An antibody Fv against a RelE/ParE family toxin

The surface this binder covers is mostly helical, with neighbouring strand and loop residues, and mixes charged side chains with nonpolar ones. It belongs to a RelE/ParE family toxin from a type II toxin-antitoxin system of Caulobacterales. All structures here, and all gains, losses and ties, are computed rather than measured.

Target: MAPPQVVRSAMARRDLRGLYAWIVDDSGLERAEAVVARIEAALNRLARRPLMGRVRQDYVGHPRSFSVRPWLIVYDPLPDEAGIQVLRILDSRQDIAALMGKKS

Starting Fv: VH: QLQLQESGPGLVKPSETLTLTCTVSGGSVISRGYVRVWIRQPPGKGLEWIGHINYRGSAYYNPSLKSRVTVSVDTSKNQFSLKLNSVAATDTALYYCARGRRARYDLHIDIWGQGTLVTVSS VL: QSALTQPASVSGSPGQSITISCTGTSSDVLYDGIVSWYQQHPGKAPELMIYKTSTRPSGVSDRFSGSKSGNTASLTISGLQAEDEADYYCSSLLEVNLLVFGGGTKLTVL

Structure prediction before any mutation:
Amino acid sequence: MAPPQVVRSAMARRDLRGLYAWIVDDSGLERAEAVVARIEAALNRLARRPLMGRVRQDYVGHPRSFSVRPWLIVYDPLPDEAGIQVLRILDSRQDIAALMGKKS
Amino acid sequence: QLQLQESGPGLVKPSETLTLTCTVSGGSVISRGYVRVWIRQPPGKGLEWIGHINYRGSAYYNPSLKSRVTVSVDTSKNQFSLKLNSVAATDTALYYCARGRRARYDLHIDIWGQGTLVTVSS
Amino acid sequence: QSALTQPASVSGSPGQSITISCTGTSSDVLYDGIVSWYQQHPGKAPELMIYKTSTRPSGVSDRFSGSKSGNTASLTISGLQAEDEADYYCSSLLEVNLLVFGGGTKLTVL
Repeated sequence: MAPPQVVRSAMARRDLRGLYAWIVDDSGLERAEAVVARIEAALNRLARRPLMGRVRQDYVGHPRSFSVRPWLIVYDPLPDEAGIQVLRILDSRQDIAALMGKKS
Repeated sequence: QLQLQESGPGLVKPSETLTLTCTVSGGSVISRGYVRVWIRQPPGKGLEWIGHINYRGSAYYNPSLKSRVTVSVDTSKNQFSLKLNSVAATDTALYYCARGRRARYDLHIDIWGQGTLVTVSS
Repeated sequence: QSALTQPASVSGSPGQSITISCTGTSSDVLYDGIVSWYQQHPGKAPELMIYKTSTRPSGVSDRFSGSKSGNTASLTISGLQAEDEADYYCSSLLEVNLLVFGGGTKLTVL
């Protein structure tokens, strides 16, 4: 048996770097580290239970989402529930439908 | 009404250090949500961001210049400054100080100084 | 090598509408990005015309509009006038506090 995996797409890695940098700039290093730790804990939880997040039929590809307020993790389960592939880590205050692609 | 005025030498010799100062009037050099910005424009060419400093004192620089550049704030004089070490002819440009509005995904320049020409020549 | 590409020049006649494009050099440069536009007349400092991709600052004519589709942002000037002849620059904040300007577009009014 293999440990649950968290696979990060290139865009998800960029989202997390940008989030960290913004919070450092706005609120300082300690706050930024705390927010990233909360997000990483949620990613590990999702890797153990990949179907826990809500299916988003309104996004292209019908990914799952999980809220770490005010952030939204968008991901797909890996085959055989072996973990998750993180697609995006977004701010819930953005137009997420526009970013994820949505049929009008 | 907030205004920005650049000051400094118009002529600098190669290998020397360029120091420019921006004096802020009609407002504070430190303001939450704003950054103080240096931008340059070589004659006949486009705009190049040099760097900026946020209200918390953190500075960020163009990677192509970061080994030679320092941006700083002096709140007692209501000024911010640019120091560019080891100048060469390619540093000849019109230098602007500016104010930028910084948000999560955005940095736009809402106030520009008039610019000061710096020529690097022996 | 700016990460933002603009045409070197565009032209139009008075009364026409023209569009200036600003495209990321890779597919993800402007995908999430917010774009600002600046107008610069000869011998003068640039002036903000559009921020947050489509918002005009107070005092900017409603003839100027901005939009973005995918990796390309556009500045549209309707009812072209002689005083619109200037250089136009797009800009965006990339990655961690990296501000980038496009190479600029010279607009000529014929």

Binder residues carry H: for heavy chain or L: for light chain, and target residues have no prefix. Numbering is sequential along each chain. Each trial is compared with the parent sequence, the best design so far.

Trial 1 is H:R56N in CDR-H2, where the arginine only grazes the target from V24 to G28. In this binder, the substitution is predicted to impair binding. The variant cannot be placed reliably, so its contacts offer no explanation.

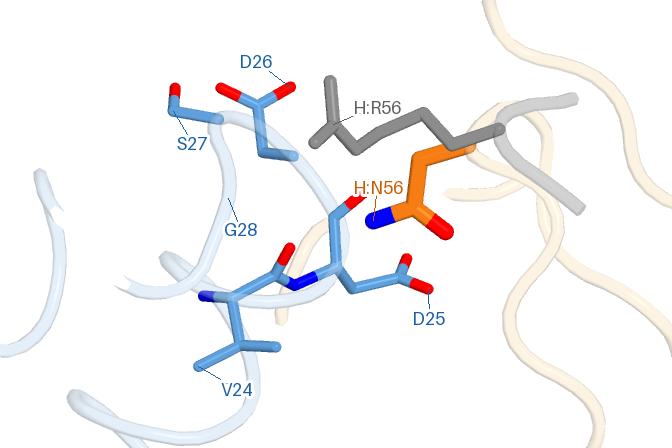
H:R56N overlaid on the parent's pose near V24 to G28, with the old side chain gray, the new one orange and target residues blue. The close-ups each come from a single predicted structure, whose polar contacts are dashed; the discussion ignores those that don't recur across predictions.

Trial 2 is H:Y55H, replacing a CDR-H2 tyrosine that hydrogen-bonds to the D26 backbone. Predicted affinity goes up, and this becomes the parent sequence. Histidine keeps the bond and also rests against D26, so the smaller ring may fit better. H:R56 gains contact with D26 and H:R104 with G18, although H:R102 loses its salt bridge to D25.

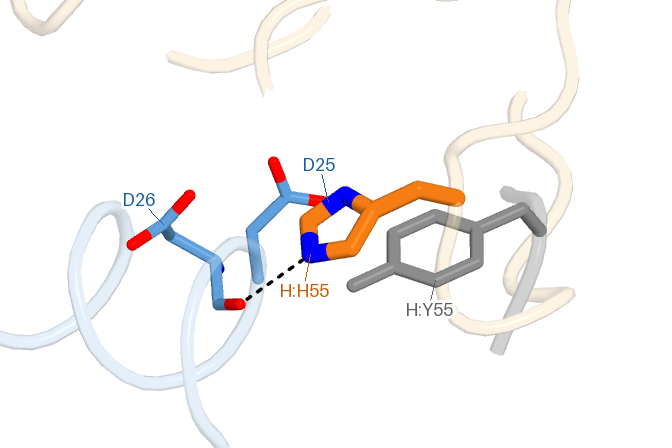
H:Y55H with D25 and D26.

Trial 3 is H:Y60H, at a CDR-H2 tyrosine that lies against D25 and hydrogen-bonds to it. The variant is flagged as probably tighter in the prediction and is carried forward. Histidine preserves both contacts, while H:S58 now bonds to D25 and H:R56 to its backbone. A shorter side chain may let these neighbours approach.

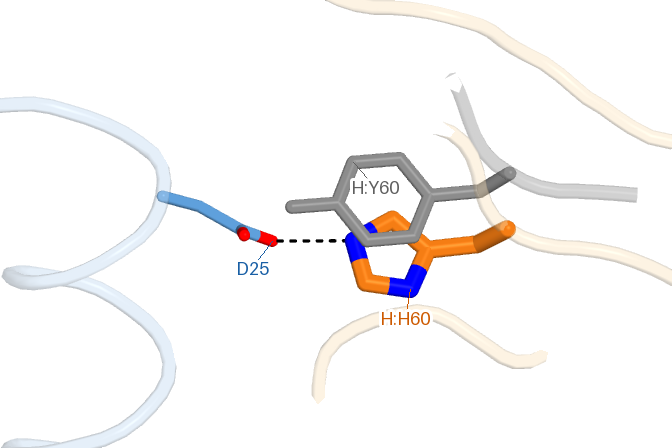
H:Y60H with D25.

Trial 4 is H:Y105W + L:Y31N + L:L94P. In CDR-H3, H:Y105 touches D91 and Q94, hydrogen-bonding to the latter; L:Y31 skims L99, and L:L94 has no lasting contact. The variant is expected to associate far less readily than the parent sequence. The binder shifts, putting the tryptophan against R17 and A21, the asparagine near R14 and the proline near R13 and R17. H:R32 and H:H55 both lose D26, which may explain the drop, but no single substitution can be blamed.

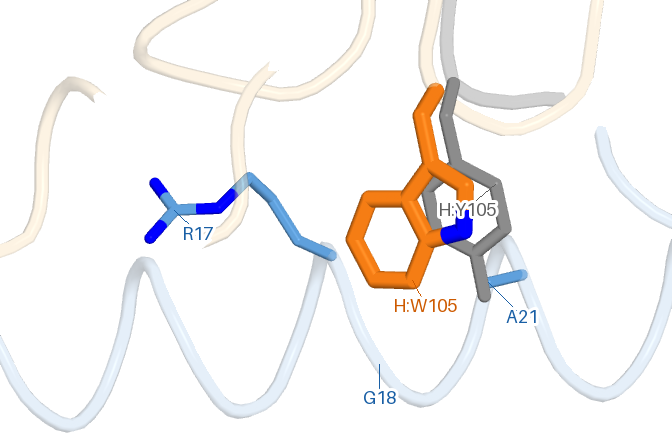
H:Y105W with R17, G18 and A21, the parent overlaid on the new pose.

Trial 5 repeats H:R56N, now that the arginine bonds to the D25 backbone and leans on D26 and S27. Introduced here, it is predicted to impair binding severely. No dependable pose emerges, but asparagine plausibly lacks the reach and positive charge that suit this acidic patch.

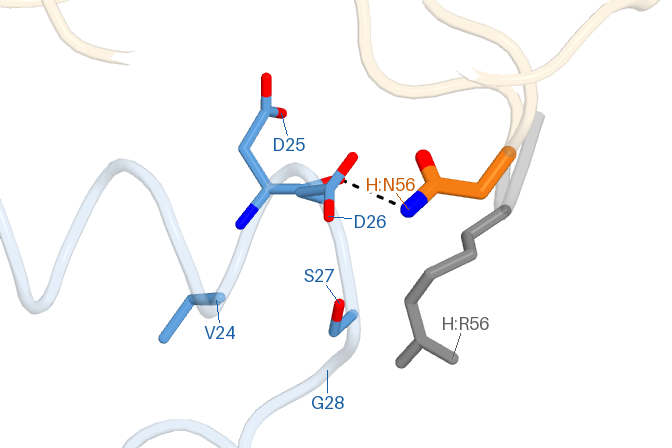
H:R56N with V24 to G28.

Trial 6, H:R56S, replaces the same arginine, with its contacts to D25, D26 and S27. Computed affinity falls steeply. The pose is again uncertain, but two short polar replacements faring poorly suggests that hydrogen-bonding ability alone is insufficient.

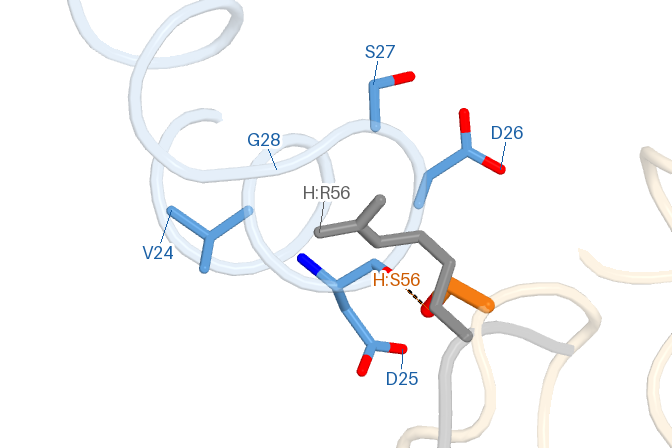
H:R56S with V24 to G28.

Trial 7 is H:R104Y in CDR-H3, where arginine sits against G18 and W22. The prediction flags it as probably tighter, and it joins the parent sequence. Tyrosine keeps those contacts and adds L19 and W71. An aromatic ring likely suits this largely nonpolar patch better than a flexible, charged chain.

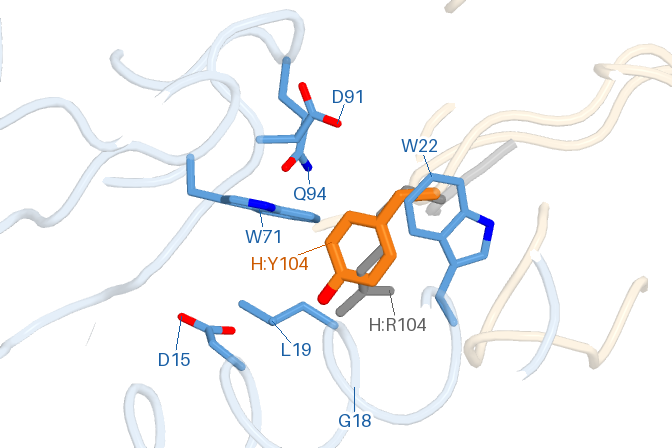
H:R104Y with G18, L19, W22 and W71.

Trial 8 is H:H55L, at the histidine that touches D26 and bonds to its backbone. The variant is modelled as associating less readily. Leucine makes no persistent contact, perhaps because its side chain cannot form the hydrogen bond that both histidine and tyrosine supply.

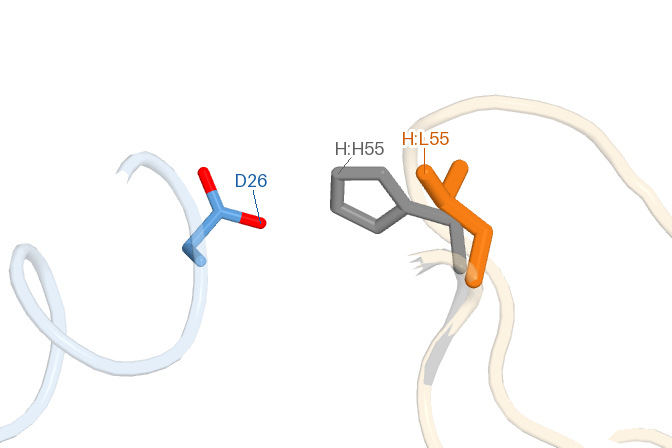
H:H55L with D26.

Trial 9 is H:R32S + H:H55Y + H:Y104W. In CDR-H1, H:R32 forms a salt bridge with D26 and bonds to S27; H:H55 also holds D26, and H:Y104 covers the nonpolar patch. Together, the substitutions are predicted to impair binding. Tryptophan adds D15, L90 and D91, but serine contacts nothing steadily, tyrosine keeps only the backbone bond, and the light chain loses contact with L99 and G18. Losses around D26 may outweigh the wider coverage, and tryptophan's own effect remains unknown.

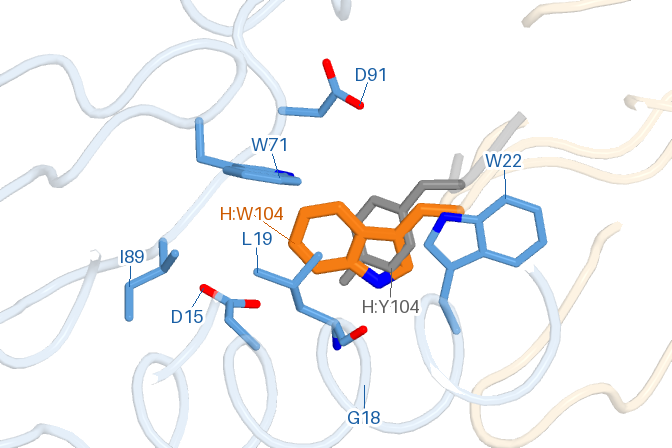
H:Y104W with D15, G18, L19, W22, W71 and D91.

Trial 10 is L:Y31R in CDR-L1, where tyrosine just reaches L99. Predicted affinity stays about level, so the parent sequence stands. Arginine only brushes M11 and L99, suggesting a peripheral position.

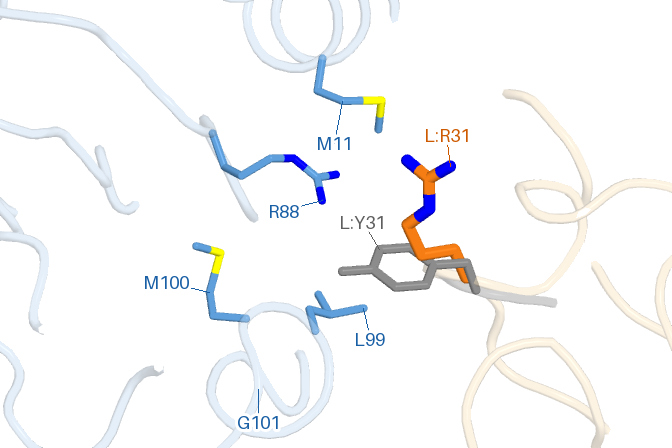
L:Y31R with M11, R88 and L99.

Trial 11 is H:A103G, at a CDR-H3 alanine in faint contact with W22. It is flagged as probably looser in the prediction. Glycine still grazes W22, but the binder shifts and L:D32 loses contact with L99. Greater backbone freedom may unsettle the loop.

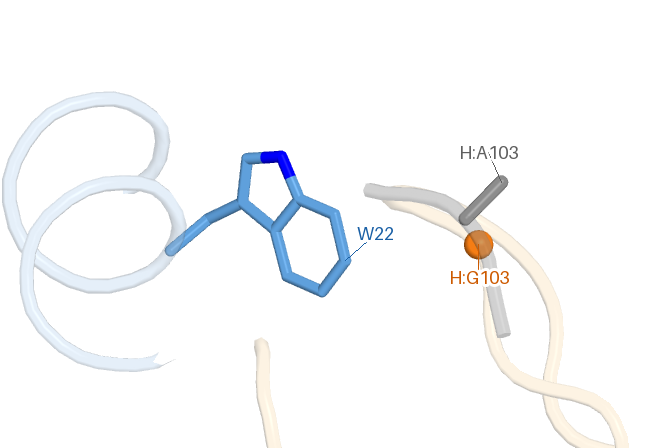
H:A103G with W22.

Trial 12 is H:S31T, at a CDR-H1 serine with no regular target contact. The variant is expected to associate about as readily as the parent sequence, which is retained. Threonine also stays clear of the target, which likely explains the tie.

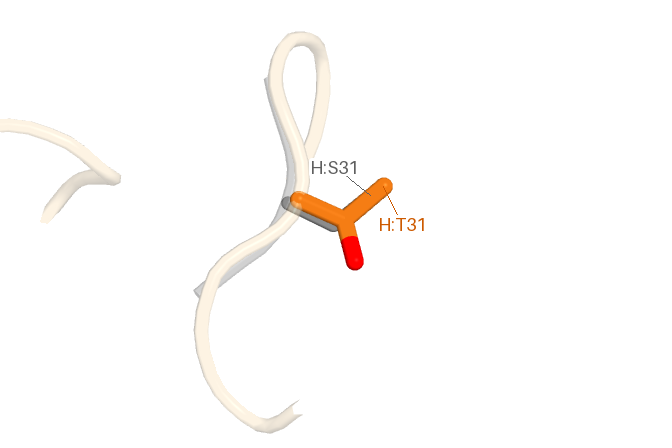
H:S31T, with no target residue near enough to draw.

Trial 13 is H:A103E, again replacing the alanine that skims W22. In this binder it has little predicted effect on binding and is not kept. Glutamate likewise hardly meets W22, consistent with backbone behaviour mattering more here than side-chain contact.

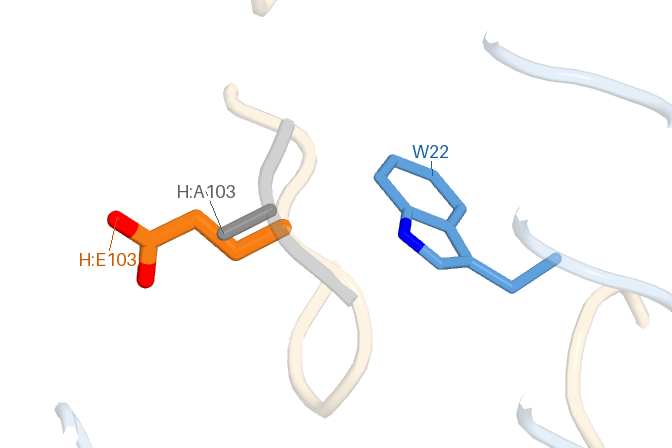
H:A103E with W22.

Trial 14 is H:S31T + H:H60L + H:Y105K. The serine has no stable contact, the histidine touches and bonds to D25, and the tyrosine lies against D91, R93 and Q94. Computed affinity rises, and all three are carried forward. Threonine remains unengaged, leucine touches D25 without the bond, and lysine sits near the likewise positive R88. Those contacts do not explain a gain, but H:R56 adds bonds to the V24 and D26 backbones, so CDR-H2 may sit better. H:S31T was neutral alone, and the other two cannot be separated.

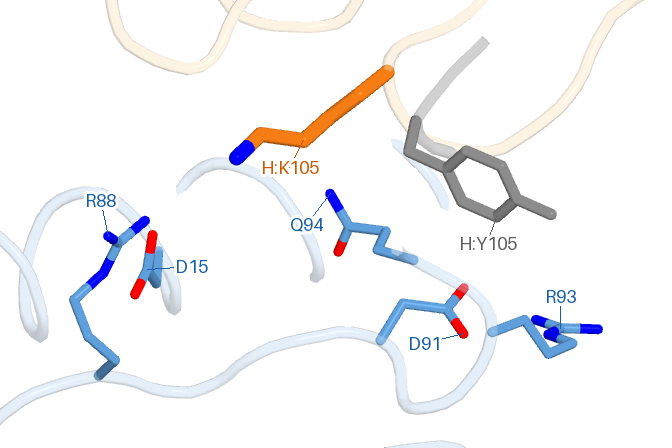
H:Y105K with R88, D91, R93 and Q94.

Trial 15 is L:N97I in CDR-L3, where asparagine lightly touches A21 and W22. The prediction flags it as probably indistinguishable from the parent sequence, which stays. Isoleucine settles against A21, and salt bridges appear from H:R102 to D25 and L:D32 to R14. Why these additions bring no benefit is unclear.

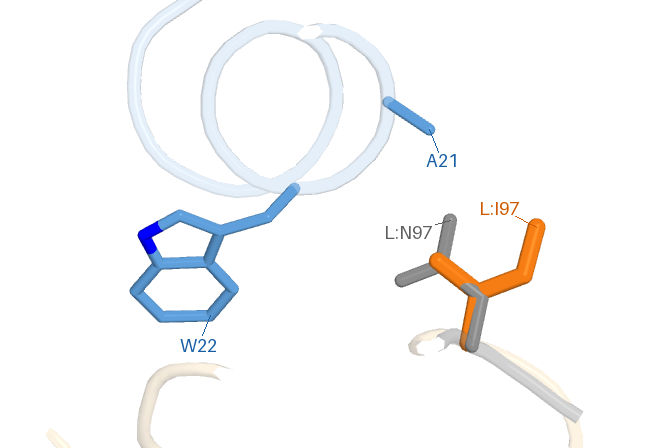
L:N97I with A21 and W22.

The best design is that of trial 14, predicted to bind far better than the start. It carries H:S31T + H:Y55H + H:Y60L + H:R104Y + H:Y105K, and its interface is modelled with confidence.

Final Fv: VH: QLQLQESGPGLVKPSETLTLTCTVSGGSVITRGYVRVWIRQPPGKGLEWIGHINHRGSALYNPSLKSRVTVSVDTSKNQFSLKLNSVAATDTALYYCARGRRAYKDLHIDIWGQGTLVTVSS VL: QSALTQPASVSGSPGQSITISCTGTSSDVLYDGIVSWYQQHPGKAPELMIYKTSTRPSGVSDRFSGSKSGNTASLTISGLQAEDEADYYCSSLLEVNLLVFGGGTKLTVL

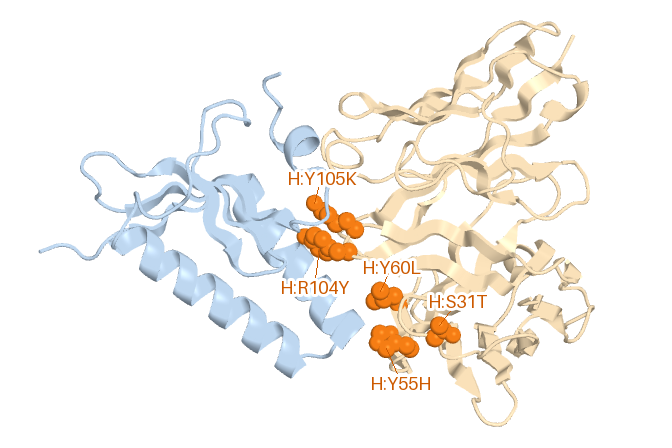
The final complex, with the target pale blue, the binder pale orange and side chains that differ from the start as orange spheres.

The predictions favor a binder that holds two patches, mainly through its heavy chain. The acidic stretch from V24 to S27 calls for positive charge and hydrogen bonds to its backbone: arginine at H:56 and a compact polar ring at H:55, supported by H:R32, H:N54 and H:S58. At H:60, something smaller than tyrosine appears preferable, and a hydrogen bond may be optional. The nonpolar patch of G18, L19, W22 and W71 favors tyrosine over arginine at H:104, with H:R102 also against W22. H:31, L:31 and L:97 tolerate the single substitutions tried. The predictions argue against short polar residues at H:56, leucine at H:55, glycine at H:103, and combinations that give up contacts with D26.